Client: Which surface of the target does this minibinder cover? The target is a C1q domain-containing protein from an unclassified Caudoviricetes virus.

Target sequence: MASILKVNELQHTGGTSAMTVDSSGRLAYPAQPRFMVKLASNATIPDANDTAWSVDDATWDERFDVGGCFANGIFTAPVAGVYHIHYQVYANPSVGNYIGASMTGTAITESFGINTLWSFRAGGNDSGFQHTVLVNATAGKTIGFGTYGSGSSTARADGTFIFGYKVA

Starting binder: SEIDELLELAFSSSKDKEEIKKLAKQIPEEKRKIVIDLLKFMAKFKATEKSKENFLQFVKDLAEGKGNPSVTLVIDN

This is the structural model for those sequences.
């Protein structure tokens, strides 16, 4: 009875690759949902005295996306599972001002029982803000990502991004 | 004051309202904008009781004058 399995690949019975092993023994999981997008250029953060807002799809540059997770500014769970989602906004609101970030959508409602998670940070020289969540989502549930601030602040392309992956 | 009026809209607890009024006086007037704007936000949207607790702690952190404090508010529309 052998305790060693020597394979290059594990497939589903229909031929889809689940896992590969390269010649150095490194594993890959080619079908697991994962994505990262970054802000393509600096974007205006709306004044906090107005209604909440969302970032449109024209401002996001895709770095990678396995499973069709992100389109038009929105994360959509391609399959049911638990997803680790991270949203970071970088801006420089001065003292007396602030920045906020939000996650809204049916995946947020399904996992948290509420419509929107908002987080705010009082301003200073360099102010970054992050929202990191685990969401347990059925297929097709969504997260939209918003920013909020004072003094018509700017979200910076060199520090604003969204990523996520299916944990299980 | 504007803070007093907003507290009547956003909070129901007399104890919490009085504590926030006291703490807000310890924050320099030019630095009170986030308190006012978040109270407007909470009055406009249905903030949970946990969010009200979080906001009270945020005001305490601002009154202490240290760092760039943050707060999470949960909105139930």
């Amino acid at each position: 009875m052998a305790s060693i399995l020597k394979v290059n690949e594990l497939q589903h019975t229909g031929g889809t690759s689940a896992m590969t092993v390269d010649s150095s023994g490194r594993l890959a999981y080619p079908a697991q949902p994962r994505f990262m997008v970054k802000l393509a250029s600096n974007a205006t953060i709306p004044d906090a005295n107005d209604t909440a807002w969302s970032v449109d799809d024209a401002t996001w540059d895709e770095r990678f996306d396995v499973g069709g997770c992100f389109a038009n500014g929105i994360f959509t769970a391609p399959v049911a599972g638990v997803y680790h989602i991270h949203y970071q906004v970088y801006a420089n609101p001065s003292v007396g001002n602030y920045i906020g970030a939000s996650m809204t959508g049916t995946a947020i409602t399904e996992s948290f029982g509420i419509n929107t998670l908002w987080s705010f940070r009082a301003g200073g020289n360099d102010s970054g803000f992050q929202h990191t969540v685990l969401v347990n989502a059925t297929a097709g549930k969504t997260i939209g990502f918003g920013t909020y601030g004072s003094g018509s602040s700017t979200a910076r392309a060199d520090g604003t991004f969204i990523f996520g992956y299916k944990v299980a | 004051s504007e803070i007093d009026e907003l507290l009547e809209l956003a909070f129901s607890s007399s104890k919490d309202k009085e504590e926030i009024k006291k703490l807000a006086k310890q924050i320099p007037e030019e630095k009170r904008k986030i308190v006012i704007d978040l109270l407007k936000f909470m009055a406009k949207f249905k903030a949970t009781e946990k969010s009200k607790e979080n906001f009270l702690q945020f005001v305490k952190d601002l009154a202490e004058g240290k760092g760039n404090p943050s707060v999470t508010l949960v909105i139930d529309n």

Consultant: It covers an exposed strand edge, target N115 to A122, and the aromatic patch beside it, formed by Y98, W118 and F120. The binder pairs its own strand with that edge through backbone hydrogen bonds from V71, L73 and I75, while its third helix lays I34, L38 and F41 over the patch. The structures are computer models, and every effect on binding is predicted from them, not measured. Each variant is compared with the reference, the best design up to that point.

Client: What does F41M/K44Y/N68D do to the starting binder?

Consultant: It is predicted to be very harmful, with no reliable bound arrangement. Binder F41 rested on target W118, K44 only grazed target D50 and T51, and loop residue N68 hydrogen-bonded to target S127. Losing an aromatic ring or charging that loop could matter, but the three mutations cannot be separated.

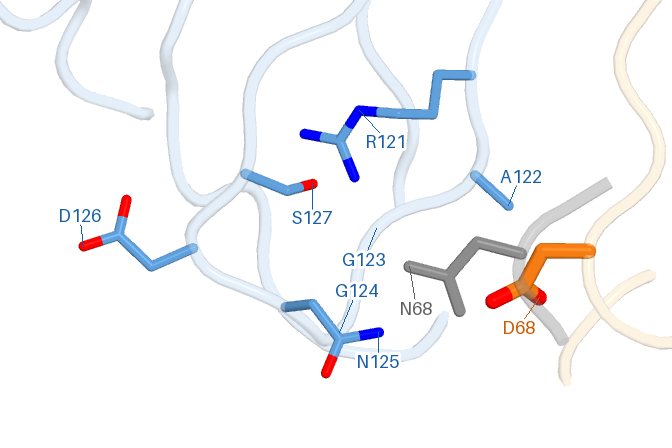
N68D near target R121, A122 and S127, with the old side chain gray, the new one orange and target residues blue. Only one of the repeated predictions is pictured each time, with dashes for its possible hydrogen bonds; only those that persist from model to model count as bonds in the text.

Client: How about F45R, just past the third helix?

Consultant: The predicted effect is positive. The phenylalanine has no consistent partner on the target, whereas arginine forms a salt bridge with target D50. A long, positively charged side chain seems to turn an idle position into a useful one. This variant becomes the reference.

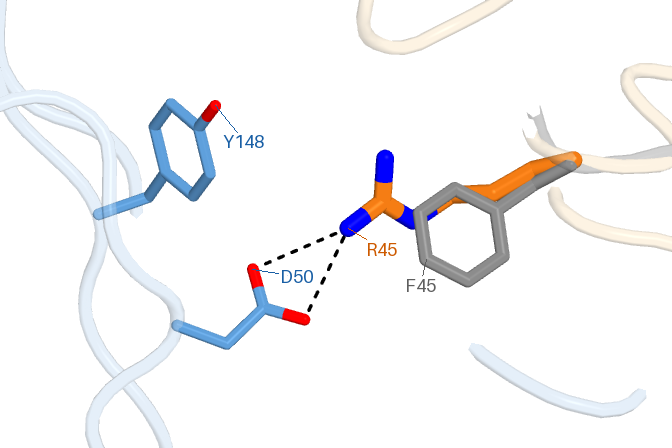
F45R with target D50 and Y148.

Client: And I75V, in the binder's strand?

Consultant: The calculation disfavors it. Isoleucine packs against target N115 and T116 and makes backbone hydrogen bonds with both, while valine keeps only the T116 interactions. One carbon fewer may be enough to loosen this end of the strand pairing, so I75 stays.

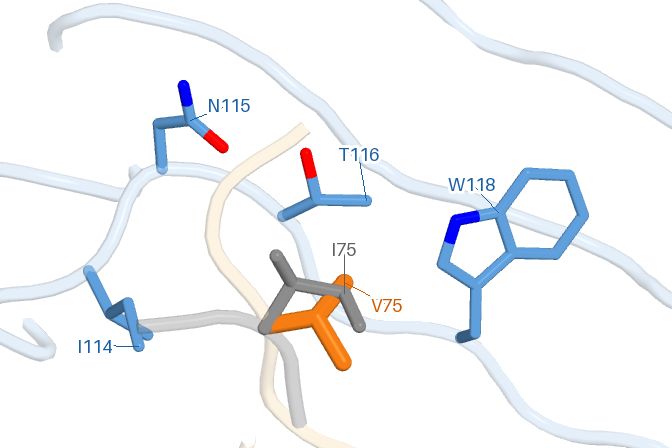
I75V with target N115, T116 and W118.

Client: What happens with E30Q/K33Q/N68G?

Consultant: The predicted effect is strongly negative, and no convincing complex emerges. Binder E30 and K33, in the third helix, hardly reach the target. N68 hydrogen-bonds to target S127 and the A122 backbone, which takes a side chain that glycine lacks. That makes N68G a plausible culprit, though it is not isolated.

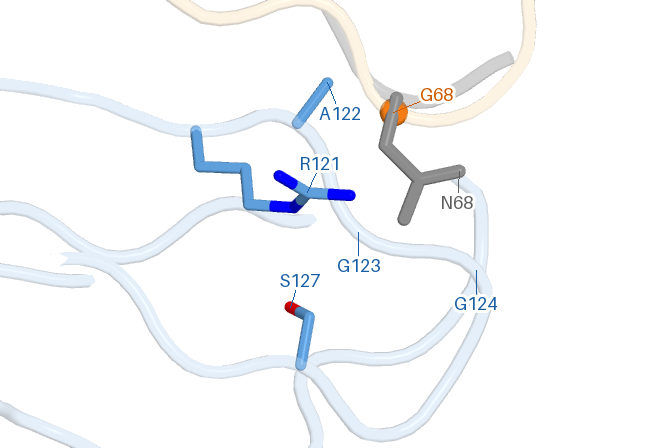
N68G with target R121, A122 and S127.

Client: Suppose the mutations are R45D/L73A/I75M.

Consultant: Together they are heavily disfavored, leaving the binding mode uncertain. Aspartate replaces the salt-bridging arginine with the same charge as target D50. Alanine removes most of the side chain that packs on target F120, and methionine puts a flexible chain beside target N115 and T116. Any of these could contribute.

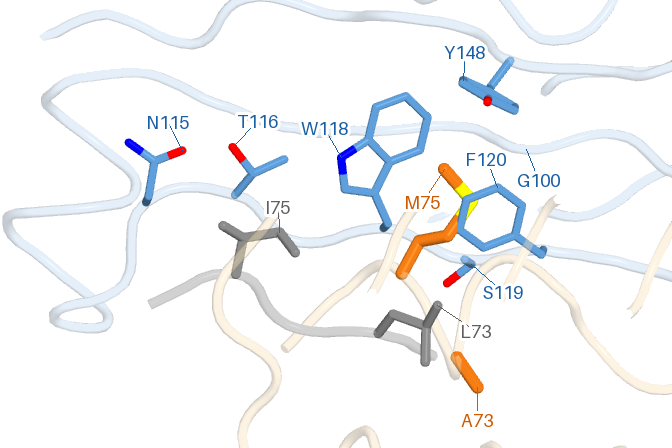
L73A and I75M overlaid on the reference pose, with target N115, T116, W118 and F120.

Client: What about the strand mutation V74L?

Consultant: It is predicted to be harmless, with no real gain either. Valine packs on target I114, while leucine only brushes target T116 and L117. That particular packing appears dispensable. The reference is unchanged.

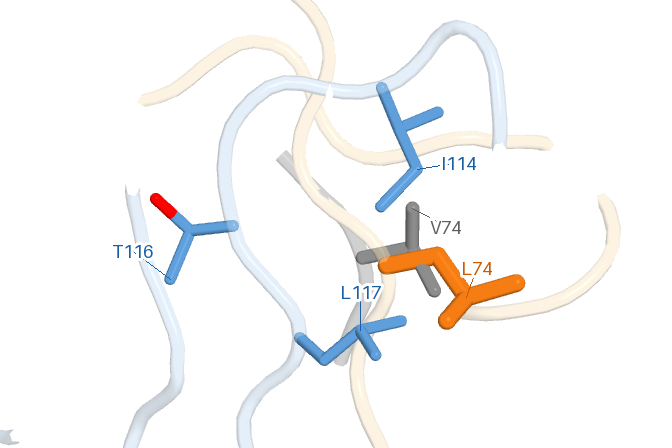
V74L with target I114, T116 and L117.

Client: How does E30R/I34L/F41M fare in the third helix?

Consultant: It is predicted to be severely harmful, with no dependable placement on the target. Binder E30 is peripheral, but I34 nestles among target G96, N97, Y98 and A122, and F41 meets target W118, F120 and Y148. Two well-packed side chains change shape at once, so the blame cannot be assigned from this variant.

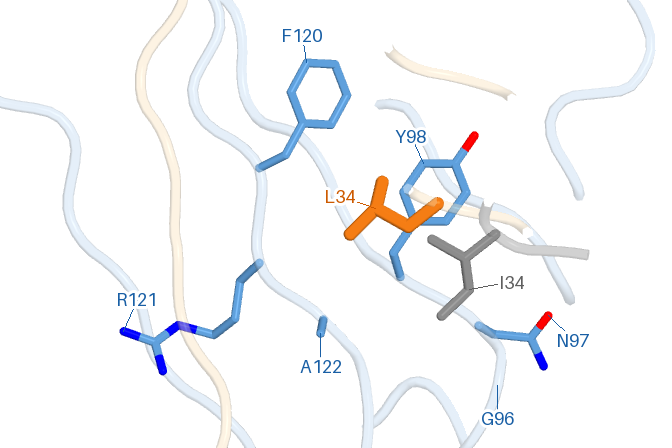
I34L with target G96, N97, Y98 and A122.

Client: And I34L alone?

Consultant: The calculation strongly disfavors it, again without a credible complex. Leucine is as large and hydrophobic as isoleucine but branches farther from the backbone, so the hollow by target Y98 and A122 apparently selects for shape. This mutation could account for the previous result by itself, which leaves F41M unjudged.

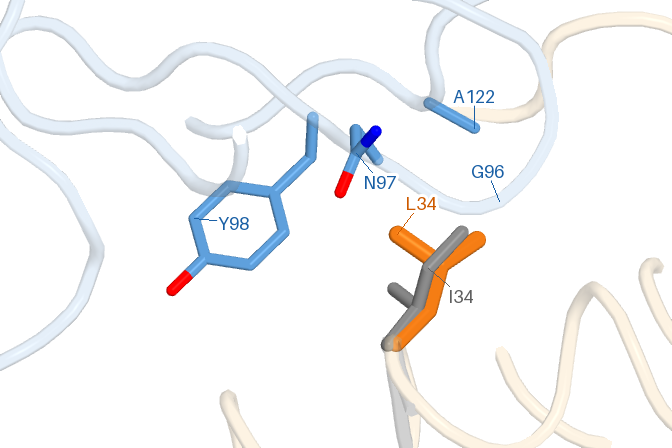
The single mutation I34L beside target G96, N97, Y98 and A122.

Client: What comes of L38K/R45V/L73V?

Consultant: A large negative effect is predicted, and the binder finds no well-defined position. Binder L38 and L73 both pack on target F120, from the helix and the strand respectively. Lysine brings charge to that nonpolar contact, V73 has less reach, and V45 cannot form a salt bridge with target D50. Their separate costs are unknown.

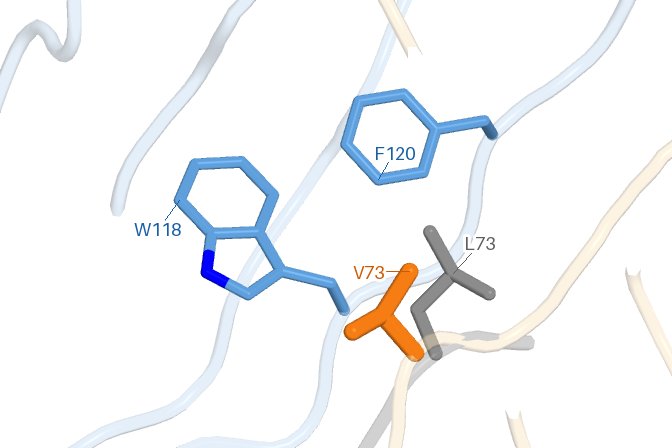
L73V overlaid on the reference pose, with target W118 and F120.

Client: What about G67D/N68S/V74L, in the strand and the loop leading to it?

Consultant: This combination is predicted to be helpful. Binder S68 gives up asparagine's hydrogen bond to target S127, keeps the one to the A122 backbone, and adds bonds to target G123 and R121. Position 67 has no stable contact in either model, and L74 again sits lightly by target T116 and L117. Since V74L alone is neutral, the loop probably supplies the gain, perhaps because serine fits closer to the target backbone. All three mutations enter the reference.

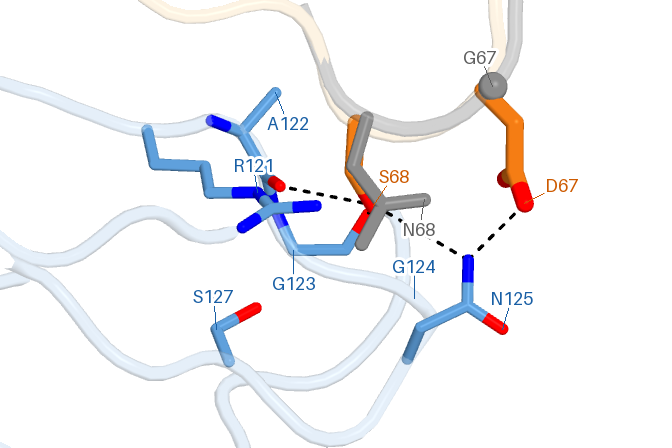
N68S and G67D with target R121, A122, G123 and N125.

Client: What if the charge is reversed with R45E?

Consultant: The predicted effect is negative. The salt bridge gives way to two acidic groups close together, binder E45 and target D50, and binder F41 also loses its packing on target Y148. With the earlier gain from arginine, this suggests that the site wants a positive charge. R45 is retained.

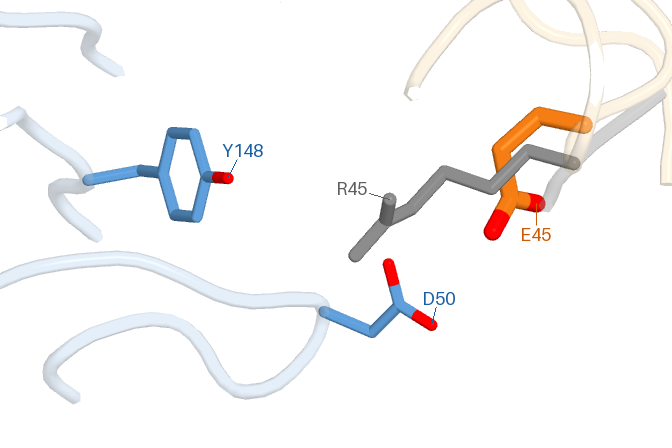
R45E with target D50 and Y148.

Client: How does E8N/K50R/D76E compare?

Consultant: It is favored by the calculation and becomes the reference. Binder positions 8 and 50, in the first and fourth helices, make no lasting target contact before or after. At the end of the strand, D76 packs on target I114, whereas E76 only skims target N115. Binder L38 gains contact with target Y98, but the contacts do not clearly explain the improvement.

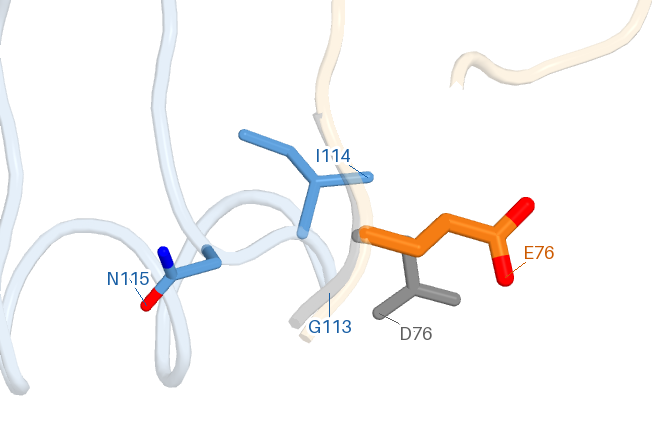
D76E with target G113, I114 and N115.

Client: And R32L/L38I/I75V?

Consultant: That variant is predicted to be very harmful. Binder position 32, in the third helix, stays clear of the target. I38 keeps leucine's contact with target F120 but loses Y98. V75 trades packing on target W118 for T116 and drops the backbone bond to N115. Both the helix and the strand seem to fit less well.

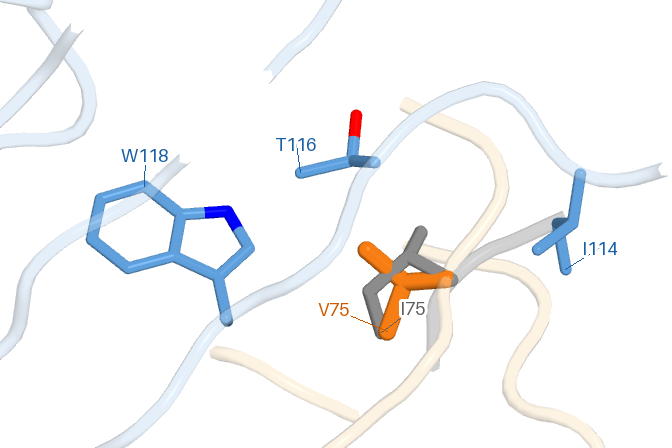
I75V with target I114, T116 and W118.

Client: What changes with D16A/L38I/I75V?

Consultant: It is disfavored too, though less heavily. Binder position 16, in the second helix, is off the interface, and I38 and V75 lose the same contacts as before. The shared mutations probably drive both declines, but only I75V has a predicted cost on its own. Contacts leave the difference in severity unexplained.

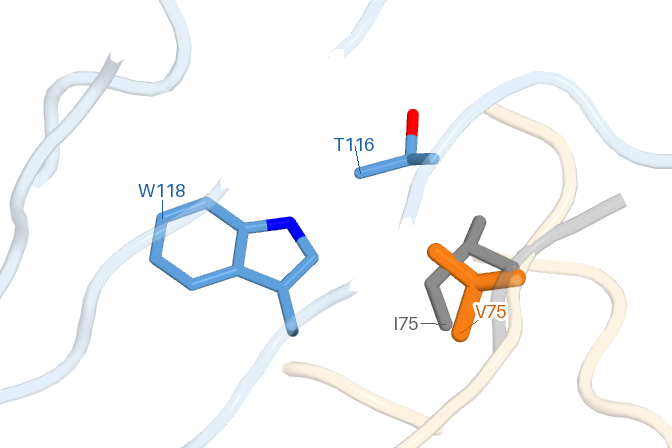
I75V with target T116 and W118.

Client: How about L38W/V71M/N77Q?

Consultant: The predicted effect is sharply negative, with no trustworthy bound model. Binder L38 and V71 both lie against target F120, and the terminal N77 touches target N115. All three replacements are larger, so crowding around F120 is a reasonable guess, although no single mutation can be blamed.

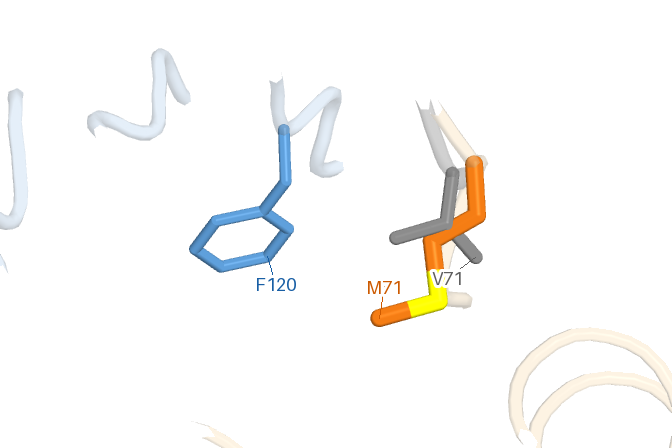
V71M with target F120.

Client: What does P69Y/V71Y/E76H do?

Consultant: The calculation strongly disfavors it and settles on no clear complex. Binder P69 and V71 pack on target A122 and F120 respectively, and each makes a backbone hydrogen bond with its partner, while E76 is marginal. Tyrosines may be too bulky where the backbones run so close, and removing proline may also slacken the loop.

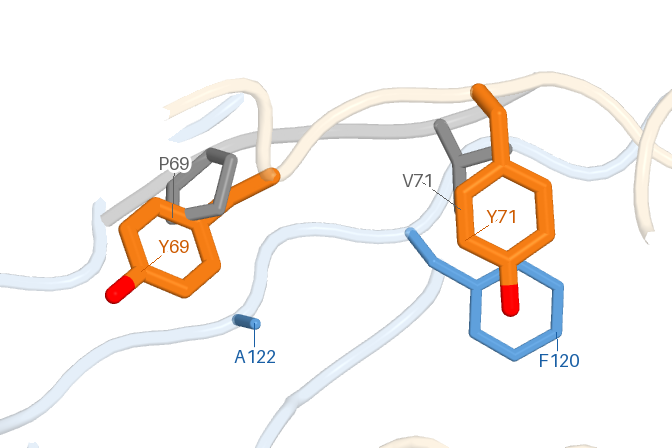
P69Y and V71Y with target F120 and A122.

Client: And S68W by itself?

Consultant: It is predicted to be highly harmful. In the current reference, serine hydrogen-bonds to target N125 and the backbone of A122 and G123. Tryptophan packs on target R121, G124 and N125 but makes none of those bonds. This target loop appears to value a small hydrogen-bonding partner over added bulk, so S68 stays.

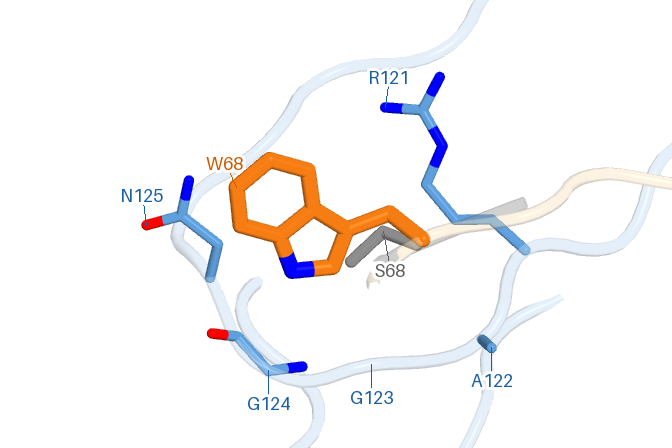
S68W with target R121, A122, G123, G124 and N125.

Client: What about E49K, in the fourth helix?

Consultant: The predicted effect is neutral. Neither side chain at binder position 49 engages the target, so this charge reversal presumably has no partner to attract or repel. It is not carried forward.

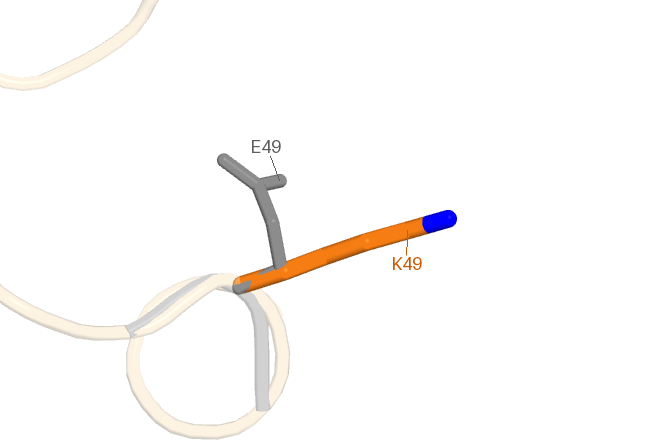
E49K, with no target residue near enough to be drawn.

Client: Which design is best overall?

Consultant: The one carrying E8N/F45R/K50R/G67D/N68S/V74L/D76E. Its predicted binding is far better than that of the starting binder, and its interface is modelled with confidence.

Final binder: SEIDELLNLAFSSSKDKEEIKKLAKQIPEEKRKIVIDLLKFMAKRKATERSKENFLQFVKDLAEGKDSPSVTLLIEN

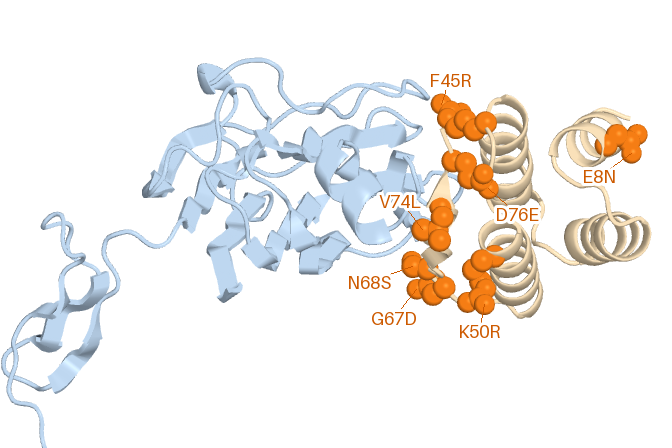
The whole final complex, with the target pale blue, the binder pale orange and side chains that differ from the start as orange spheres.

Client: So what does this target want from a binder?

Consultant: The predictions favor a strand paired with the target's N115 to A122 edge through binder P69, V71, L73 and I75, with isoleucine preferred to valine at 75. Alongside it, they favor closely fitting hydrophobic side chains over target Y98, W118 and F120. Isoleucine at binder position 34 is the clearest requirement, while the case for keeping L38, F41, P69, V71 and L73 rests on their contacts and on combined mutations.

At the rim, the predictions favor arginine at binder position 45, facing target D50, and a small polar residue such as serine at 68, facing the target's A122 to N125 loop. Binder positions 49 and 74 tolerate the changes tried. The things to avoid are negative charge at 45, bulk at 68, and seemingly conservative swaps at 34 and 75, where even a small change of shape weakens predicted binding.